# Reading a minibinder interface on an SgcJ/EcaC family oxidoreductase

The surface our binder covers runs from an arginine-rich helix, across a largely hydrophobic patch of strands and loops, toward the end of the chain. It belongs to an SgcJ/EcaC family oxidoreductase from Phyllobacteriaceae, possibly just one domain of it.

The target sequence: MATAVQRFVQDPSFEQQAAVRALVKAMQDAFNAKDAAALARNLGEDATWTNAIGLRARGRREIERLARTMMIRNARSFARYDIVDVIAVRPDVCVVNLLQVPTDRDGNEIEEITAAPSYVIAREYDGWKIVAGQNTLVASPEGA

The starting binder, a 93-residue helical miniprotein: EDEDEDEDDDFGAAGAAGDDNLDDIDLELVMKAIPGALKAWKAQKDPKLARRIANYIIQAAIFHGILTAKQARKLDTKEEIEAWLNLLLEKLQ

Every structure and every effect on binding here comes from computation, not experiment. Each mutant is compared with the parent sequence, the best design so far, and all swaps are in the binder.

## Phenylalanine 11 to tyrosine, alanine 16 to methionine, leucine 49 to phenylalanine, alanine 69 to lysine

What happens when these side chains all grow? Phe11 rests on target Arg65, and Leu49, in binder helix 3, on target Ile113 and Leu137. Ala16 has no steady partner, while Ala69 grazes target Ile72.

The mutant scores below the parent sequence and has no reliable bound structure. Crowding at position 49 is plausible, but no swap can be singled out.

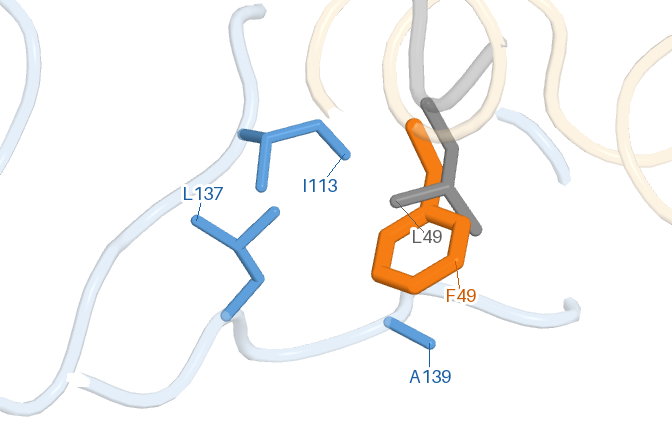
Leucine 49 to phenylalanine beside target Ile113, Leu137 and Ala139, with the old side chain gray, the new one orange and target residues blue. These views use one predicted model apiece and draw its polar contacts as dashes; only those that persist from model to model count as bonds in the text.

## Glutamine 59 to leucine

How does leucine compare with an amide? Gln59, in helix 3, hydrogen-bonds to target Asn51 and the backbone of Leu66, and packs against Leu66, Thr69 and Met70.

The swap is computed to be unfavorable, leaving the binder's placement uncertain. Leucine can pack, but probably leaves the polar partners unsatisfied.

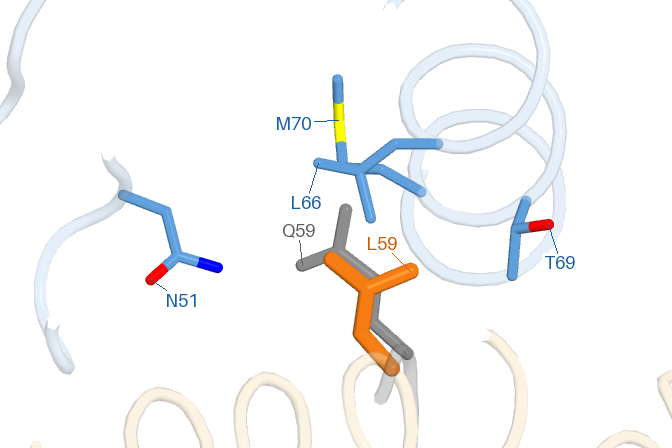
Glutamine 59 to leucine among target Asn51, Leu66, Thr69 and Met70.

## Leucine 75 to threonine

What does this loop side chain contribute? The backbone of Leu75 hydrogen-bonds to target Arg73.

The mutant scores level with the parent sequence, which stays. Thr75 loses that bond and merely brushes target Arg76, while binder Ile62 gains contact with Arg73. Leucine seems dispensable here.

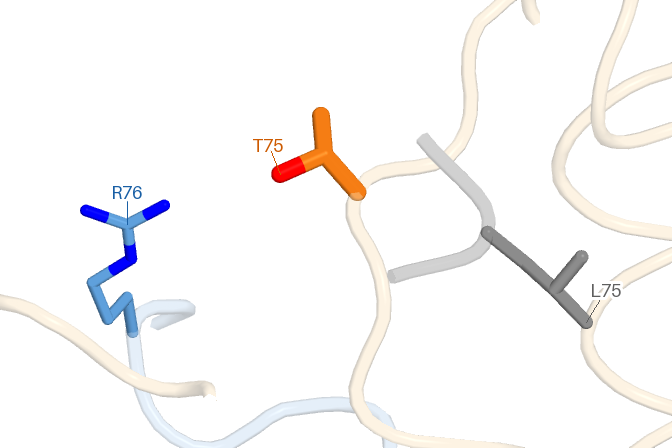
Leucine 75 to threonine near target Arg76, with the old binder laid onto the new pose.

## Tyrosine 56 to proline

What does proline do in the middle of helix 3? Tyr56 lies against target Asn51, Ala52, Ile53, Met70 and Leu137.

The swap is expected to reduce affinity sharply, and no dependable pose emerges. Proline removes the ring and lacks the backbone NH a helix needs, so both packing and fold may suffer.

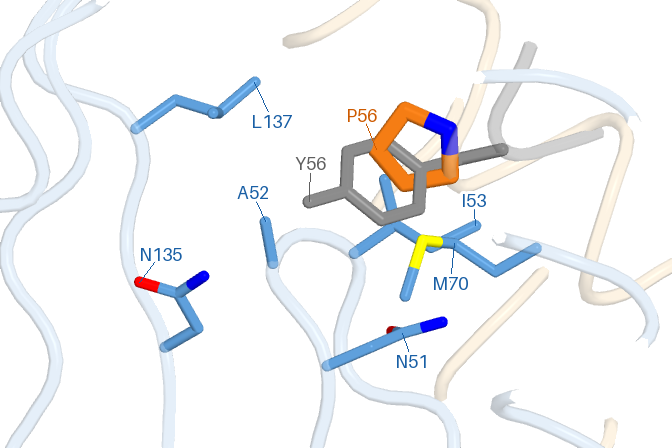
Tyrosine 56 to proline amid target Asn51, Ala52, Ile53, Met70 and Leu137.

## Lysine 48 to glutamate

How much does this charge matter? Lys48, early in helix 3, forms a salt bridge and a backbone hydrogen bond with target Glu111, and also touches Glu112 and Ile113.

The reversal is computed to be strongly unfavorable, with no convincing complex. A carboxylate probably repels the acidic loop that lysine complements.

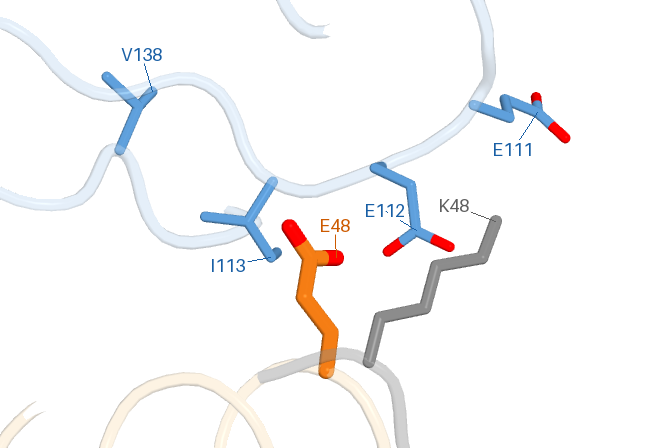
Lysine 48 to glutamate by target Glu111, Glu112 and Ile113, with the mutant laid onto the earlier pose.

## Asparagine 55 to aspartate

What changes when an acid faces an arginine? Asn55, in helix 3, packs against target Arg73 and hydrogen-bonds to it.

Predicted affinity hardly moves, and the parent sequence stays. Asp55 forms a salt bridge with Arg73, while binder Phe11 leaves target Arg65. The cost of drawing charges out of water may offset their attraction.

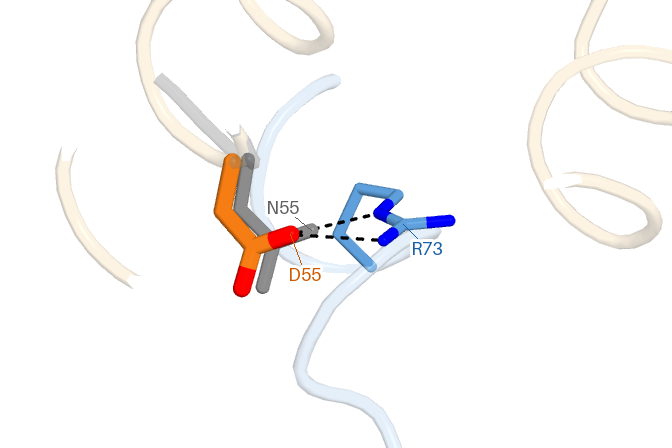
Asparagine 55 to aspartate next to target Arg73.

## Tyrosine 56 to phenylalanine

What is a hydroxyl worth? This swap keeps the ring that Tyr56 sets against target Asn51, Ala52, Ile53, Met70 and Leu137.

The mutant scores far below the parent sequence, and its pose is unresolved. Tyr56 shows no hydrogen bond to the target, so the contacts do not explain so large a drop.

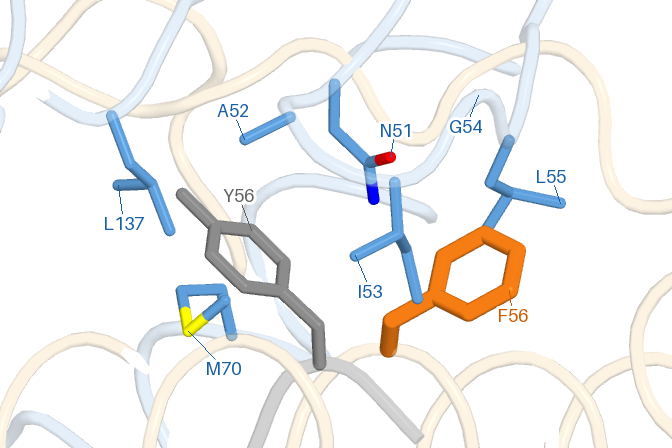
Tyrosine 56 to phenylalanine near target Asn51, Ile53, Met70 and Leu137, with the mutant laid onto the earlier pose.

## Aspartate 46 to asparagine

What follows from neutralizing a charge at the rim? Asp46, in the loop before helix 3, only skims target Ile113 and Ser140.

This swap is expected to enhance affinity greatly, and the mutant becomes the parent sequence. Asn46 has no steady partner, yet binder Ala37 now meets target Ile53, Arg52 packs on target Ile113, and Asn55 bonds to target Asn74. Binder Lys48 loses some packing on the acidic loop. The benefit looks indirect, perhaps a shift in seating that depends on the surrounding sequence.

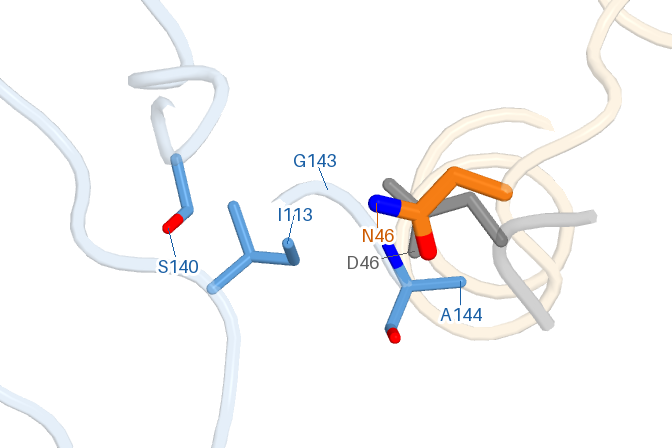
Aspartate 46 to asparagine near target Ile113, Ser140, Gly143 and Ala144.

## Alanine 60 to methionine

How does a longer side chain fare here? Ala60, in helix 3, just reaches target Ile53 and Leu55.

The computed effect is highly unfavorable. Met60 does pack on both, but binder Asn55 loses its bond to target Asn74. The bulk may nudge the helix out of place: added contact need not mean better fit.

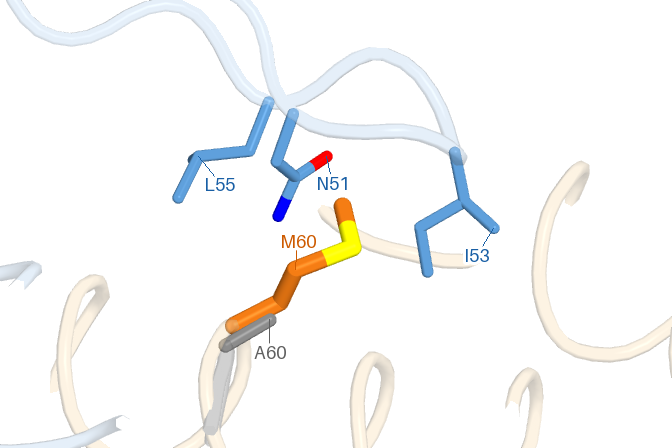
Alanine 60 to methionine facing target Asn51, Ile53 and Leu55.

## Lysine 32 to proline, alanine 40 to arginine, asparagine 55 to aspartate, glutamate 82 to aspartate

How does aspartate 55 behave in company? Asn55 bonds to target Arg73 and Asn74, whereas Lys32 in a loop, Ala40 in helix 2 and Glu82 in helix 5 make no lasting target contact.

The mutant scores above the parent sequence and replaces it, carrying all four swaps forward. Arg40 hydrogen-bonds to the backbone of target Ala52, Asp55 pairs with Arg73, and binder Asn46 now bonds to the backbone of target Ser140. Pro32 and Asp82 stay clear of the target. Arg40 is a plausible contributor, since Asp55 alone was neutral earlier, but the credit cannot be divided.

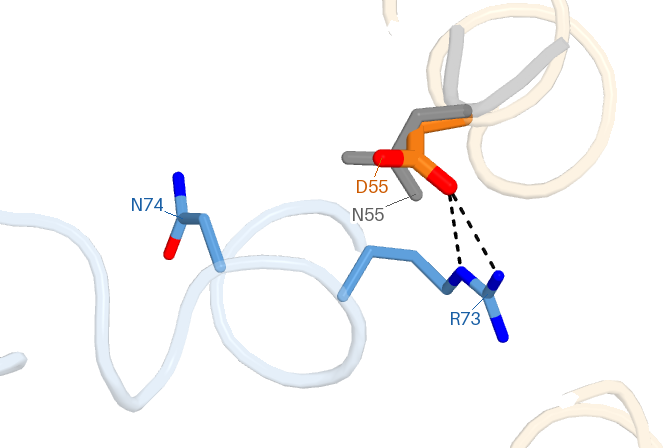
Asparagine 55 to aspartate beside target Arg73 and Asn74.

## Phenylalanine 11 to tyrosine, alanine 33 to isoleucine, lysine 45 to arginine, phenylalanine 63 to leucine

What comes of reshaping the edges? Phe11 now lies on target Arg68, Thr69 and Ile72, and Ala33 on target Ile53 and Leu55. Lys45 brushes target Pro141 and Glu142, while Phe63, late in helix 3, covers target Leu55, Arg65 and Leu66.

The result is computed to be neutral, so nothing is kept. Tyr11 and Arg45 have no steady partners, Ile33 touches target Ile53 and Gly54, and Leu63 meets target Arg65 and Thr69. Binder Val30 picks up target Leu55, possibly compensating.

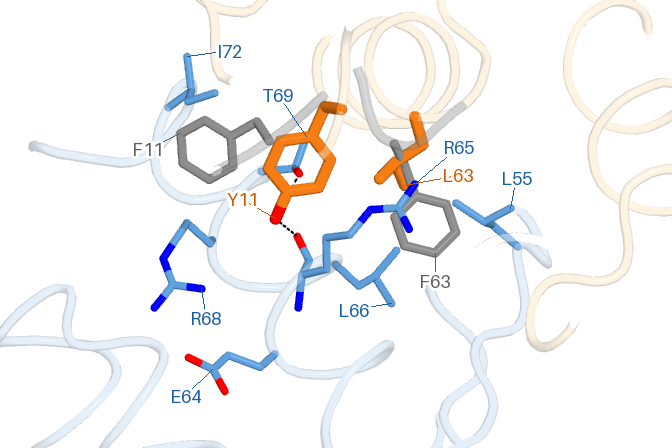
Phenylalanine 63 to leucine and phenylalanine 11 to tyrosine around target Leu55, Arg65, Thr69 and Ile72.

## Glutamine 59 to arginine, phenylalanine 63 to tryptophan, alanine 72 to proline, isoleucine 81 to valine

How does the target's helix respond to new neighbors? Gln59 bonds to target Asn51 and Leu66, and Phe63 covers target Leu55, Arg65 and Leu66. Ala72 bonds through its backbone to target Arg73, which Ile81 grazes.

Predicted affinity falls steeply, and no trustworthy pose remains. Arginine and tryptophan may overfill the site, and proline may distort binder helix 4, but these effects are inseparable.

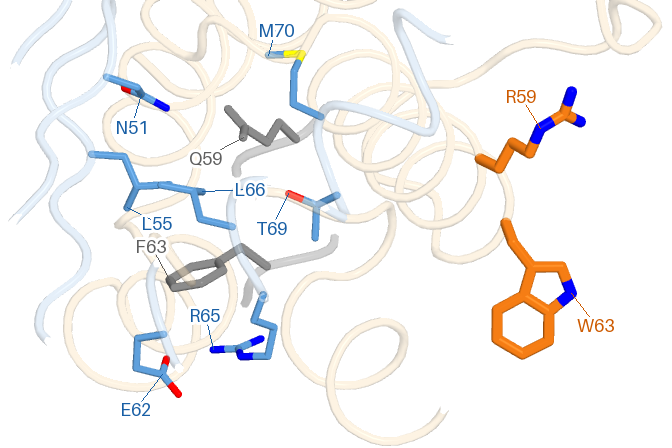
Phenylalanine 63 to tryptophan and glutamine 59 to arginine by target Asn51, Arg65 and Leu66, with the mutant laid onto the earlier pose.

## Glutamine 44 to histidine, leucine 49 to lysine, isoleucine 57 to valine, glutamine 59 to isoleucine

What if polar and hydrophobic character trade places along helix 3? Leu49 packs on target Ile113, Leu137 and Ala139, Ile57 skims target Ile53, and Gln59 bonds to target Asn51 and Leu66. In the preceding loop, Gln44 touches target Pro141.

This mutant scores far below the parent sequence. His44 loses its contact, Val57 changes little, and Lys49 brings charge against target Ile113 and Leu137. Ile59 packs on target Thr69, Met70 and Arg73 without hydrogen bonds. That echoes leucine 59, though Lys49 may share the blame.

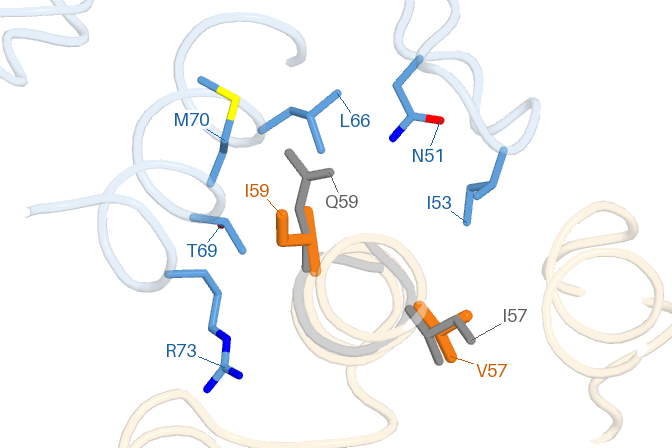
Glutamine 59 to isoleucine and isoleucine 57 to valine near target Asn51, Ile53, Thr69 and Met70.

## Alanine 37 to leucine, arginine 52 to asparagine, isoleucine 58 to methionine, leucine 75 to isoleucine

How much does side-chain reach matter? Arg52, in helix 3, bonds to the backbone of target Ile113 and packs on Ile113 and Leu137. Ala37 touches target Ile53, while Ile58 and Leu75 engage target Arg73.

The combination is expected to reduce affinity. Leu37, Met58 and Ile75 keep their partners, but Asn52 retains only packing on Ile113. Its short reach is a likely cause, although binder Tyr56 also slips off target Met70. New salt bridges to the target's acidic loop do not make up the difference.

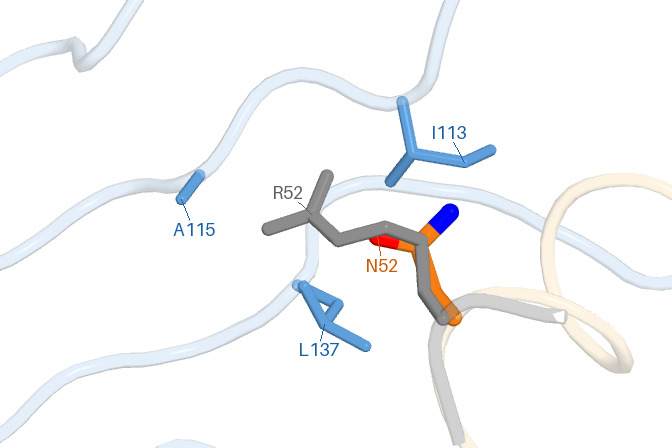
Arginine 52 to asparagine beside target Ile113, Ala115 and Leu137.

## Alanine 33 to valine, arginine 40 to serine, asparagine 46 to aspartate, isoleucine 62 to methionine

What happens when two adopted swaps are revisited? Arg40 bonds to the backbone of target Ala52, and Asn46 to those of target Ser140 and Pro141. Ala33 touches target Ile53 and Leu55, and Ile62 target Thr69.

The mutant scores on a par with the parent sequence, which is retained. Ser40 and Asp46 lose those bonds, while Val33 adds target Gly54 and Met62 adds target Ile72 and Arg73. Packing may compensate, or Asn46 may matter less in this background.

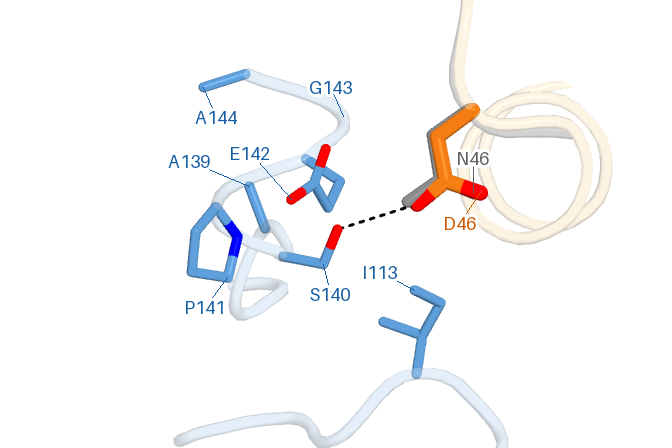
Asparagine 46 to aspartate near target Ser140, Pro141, Glu142 and Gly143.

## Tyrosine 56 to alanine

What does trimming the ring to a methyl do? Tyr56 still spans target Asn51, Ala52, Ile53, Met70 and Leu137.

The swap is computed to be unfavorable. Ala56 reaches only Ile53, so lost packing is the likely cost. Curiously, the drop is milder than phenylalanine's, though from a different parent sequence; ring size alone cannot explain this position.

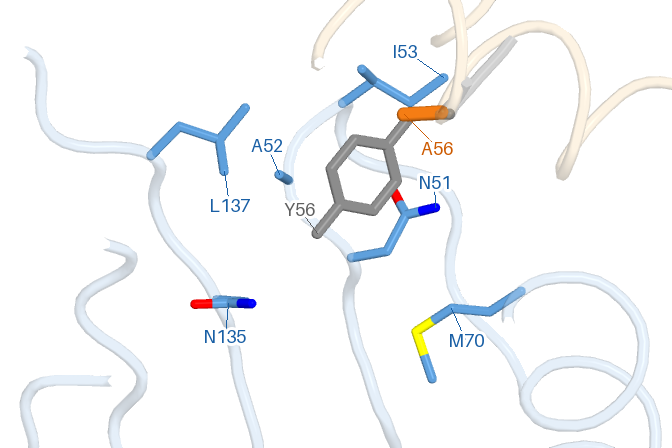
Tyrosine 56 to alanine among target Asn51, Ala52, Ile53, Met70 and Leu137.

## Glutamate 80 to lysine

What does a charge reversal do in helix 5? Glu80 has no steady target contact.

Expected affinity is essentially unchanged, and the swap is not kept. Lys80 also lacks a partner, presumably lying too far away to matter.

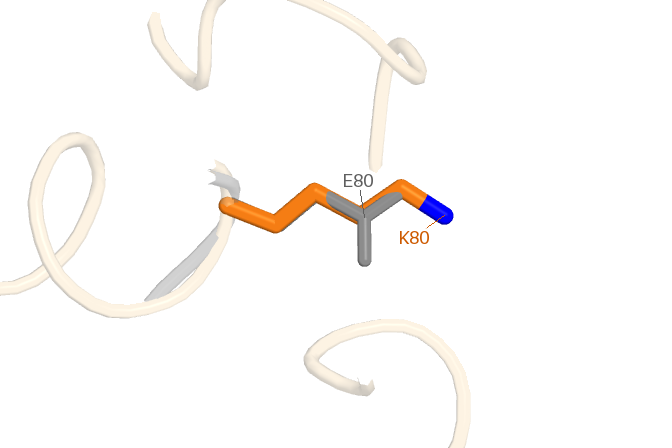
Glutamate 80 to lysine, with no target residue close enough to be drawn.

## What this target wants from a binder

The best design carries Pro32, Arg40, Asn46, Asp55 and Asp82. It scores far above the start, with a confidently predicted interface.

Its sequence: EDEDEDEDDDFGAAGAAGDDNLDDIDLELVMPAIPGALKRWKAQKNPKLARRIADYIIQAAIFHGILTAKQARKLDTKEEIDAWLNLLLEKLQ

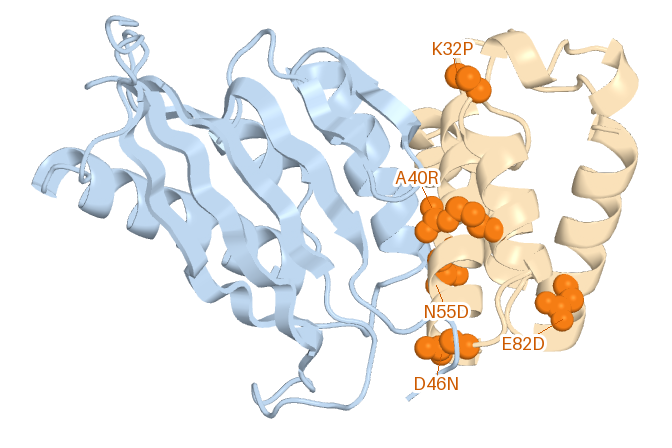
The final complex, with the target pale blue, the binder pale orange and side chains that differ from the start as orange spheres.

The predictions favor an intact binder helix 3 with tyrosine at 56 over the target's hydrophobic patch, glutamine at 59 bonding to target Asn51 and Leu66, lysine at 48 facing the acidic loop, and a small residue at 60. With less certainty, because these changed only in groups, they favor leucine at 49 and a long arginine at 52 against target Ile113 and Leu137.

At the rim, they favor neutral asparagine at binder position 46 and perhaps arginine at 40, though neither appears indispensable. Asparagine or aspartate suits position 55, and positions 75 and 80 tolerate the swaps tried. The predictions argue against an acid at 48, bulk at 60, a purely hydrophobic residue at 59, and replacing Tyr56, even with phenylalanine.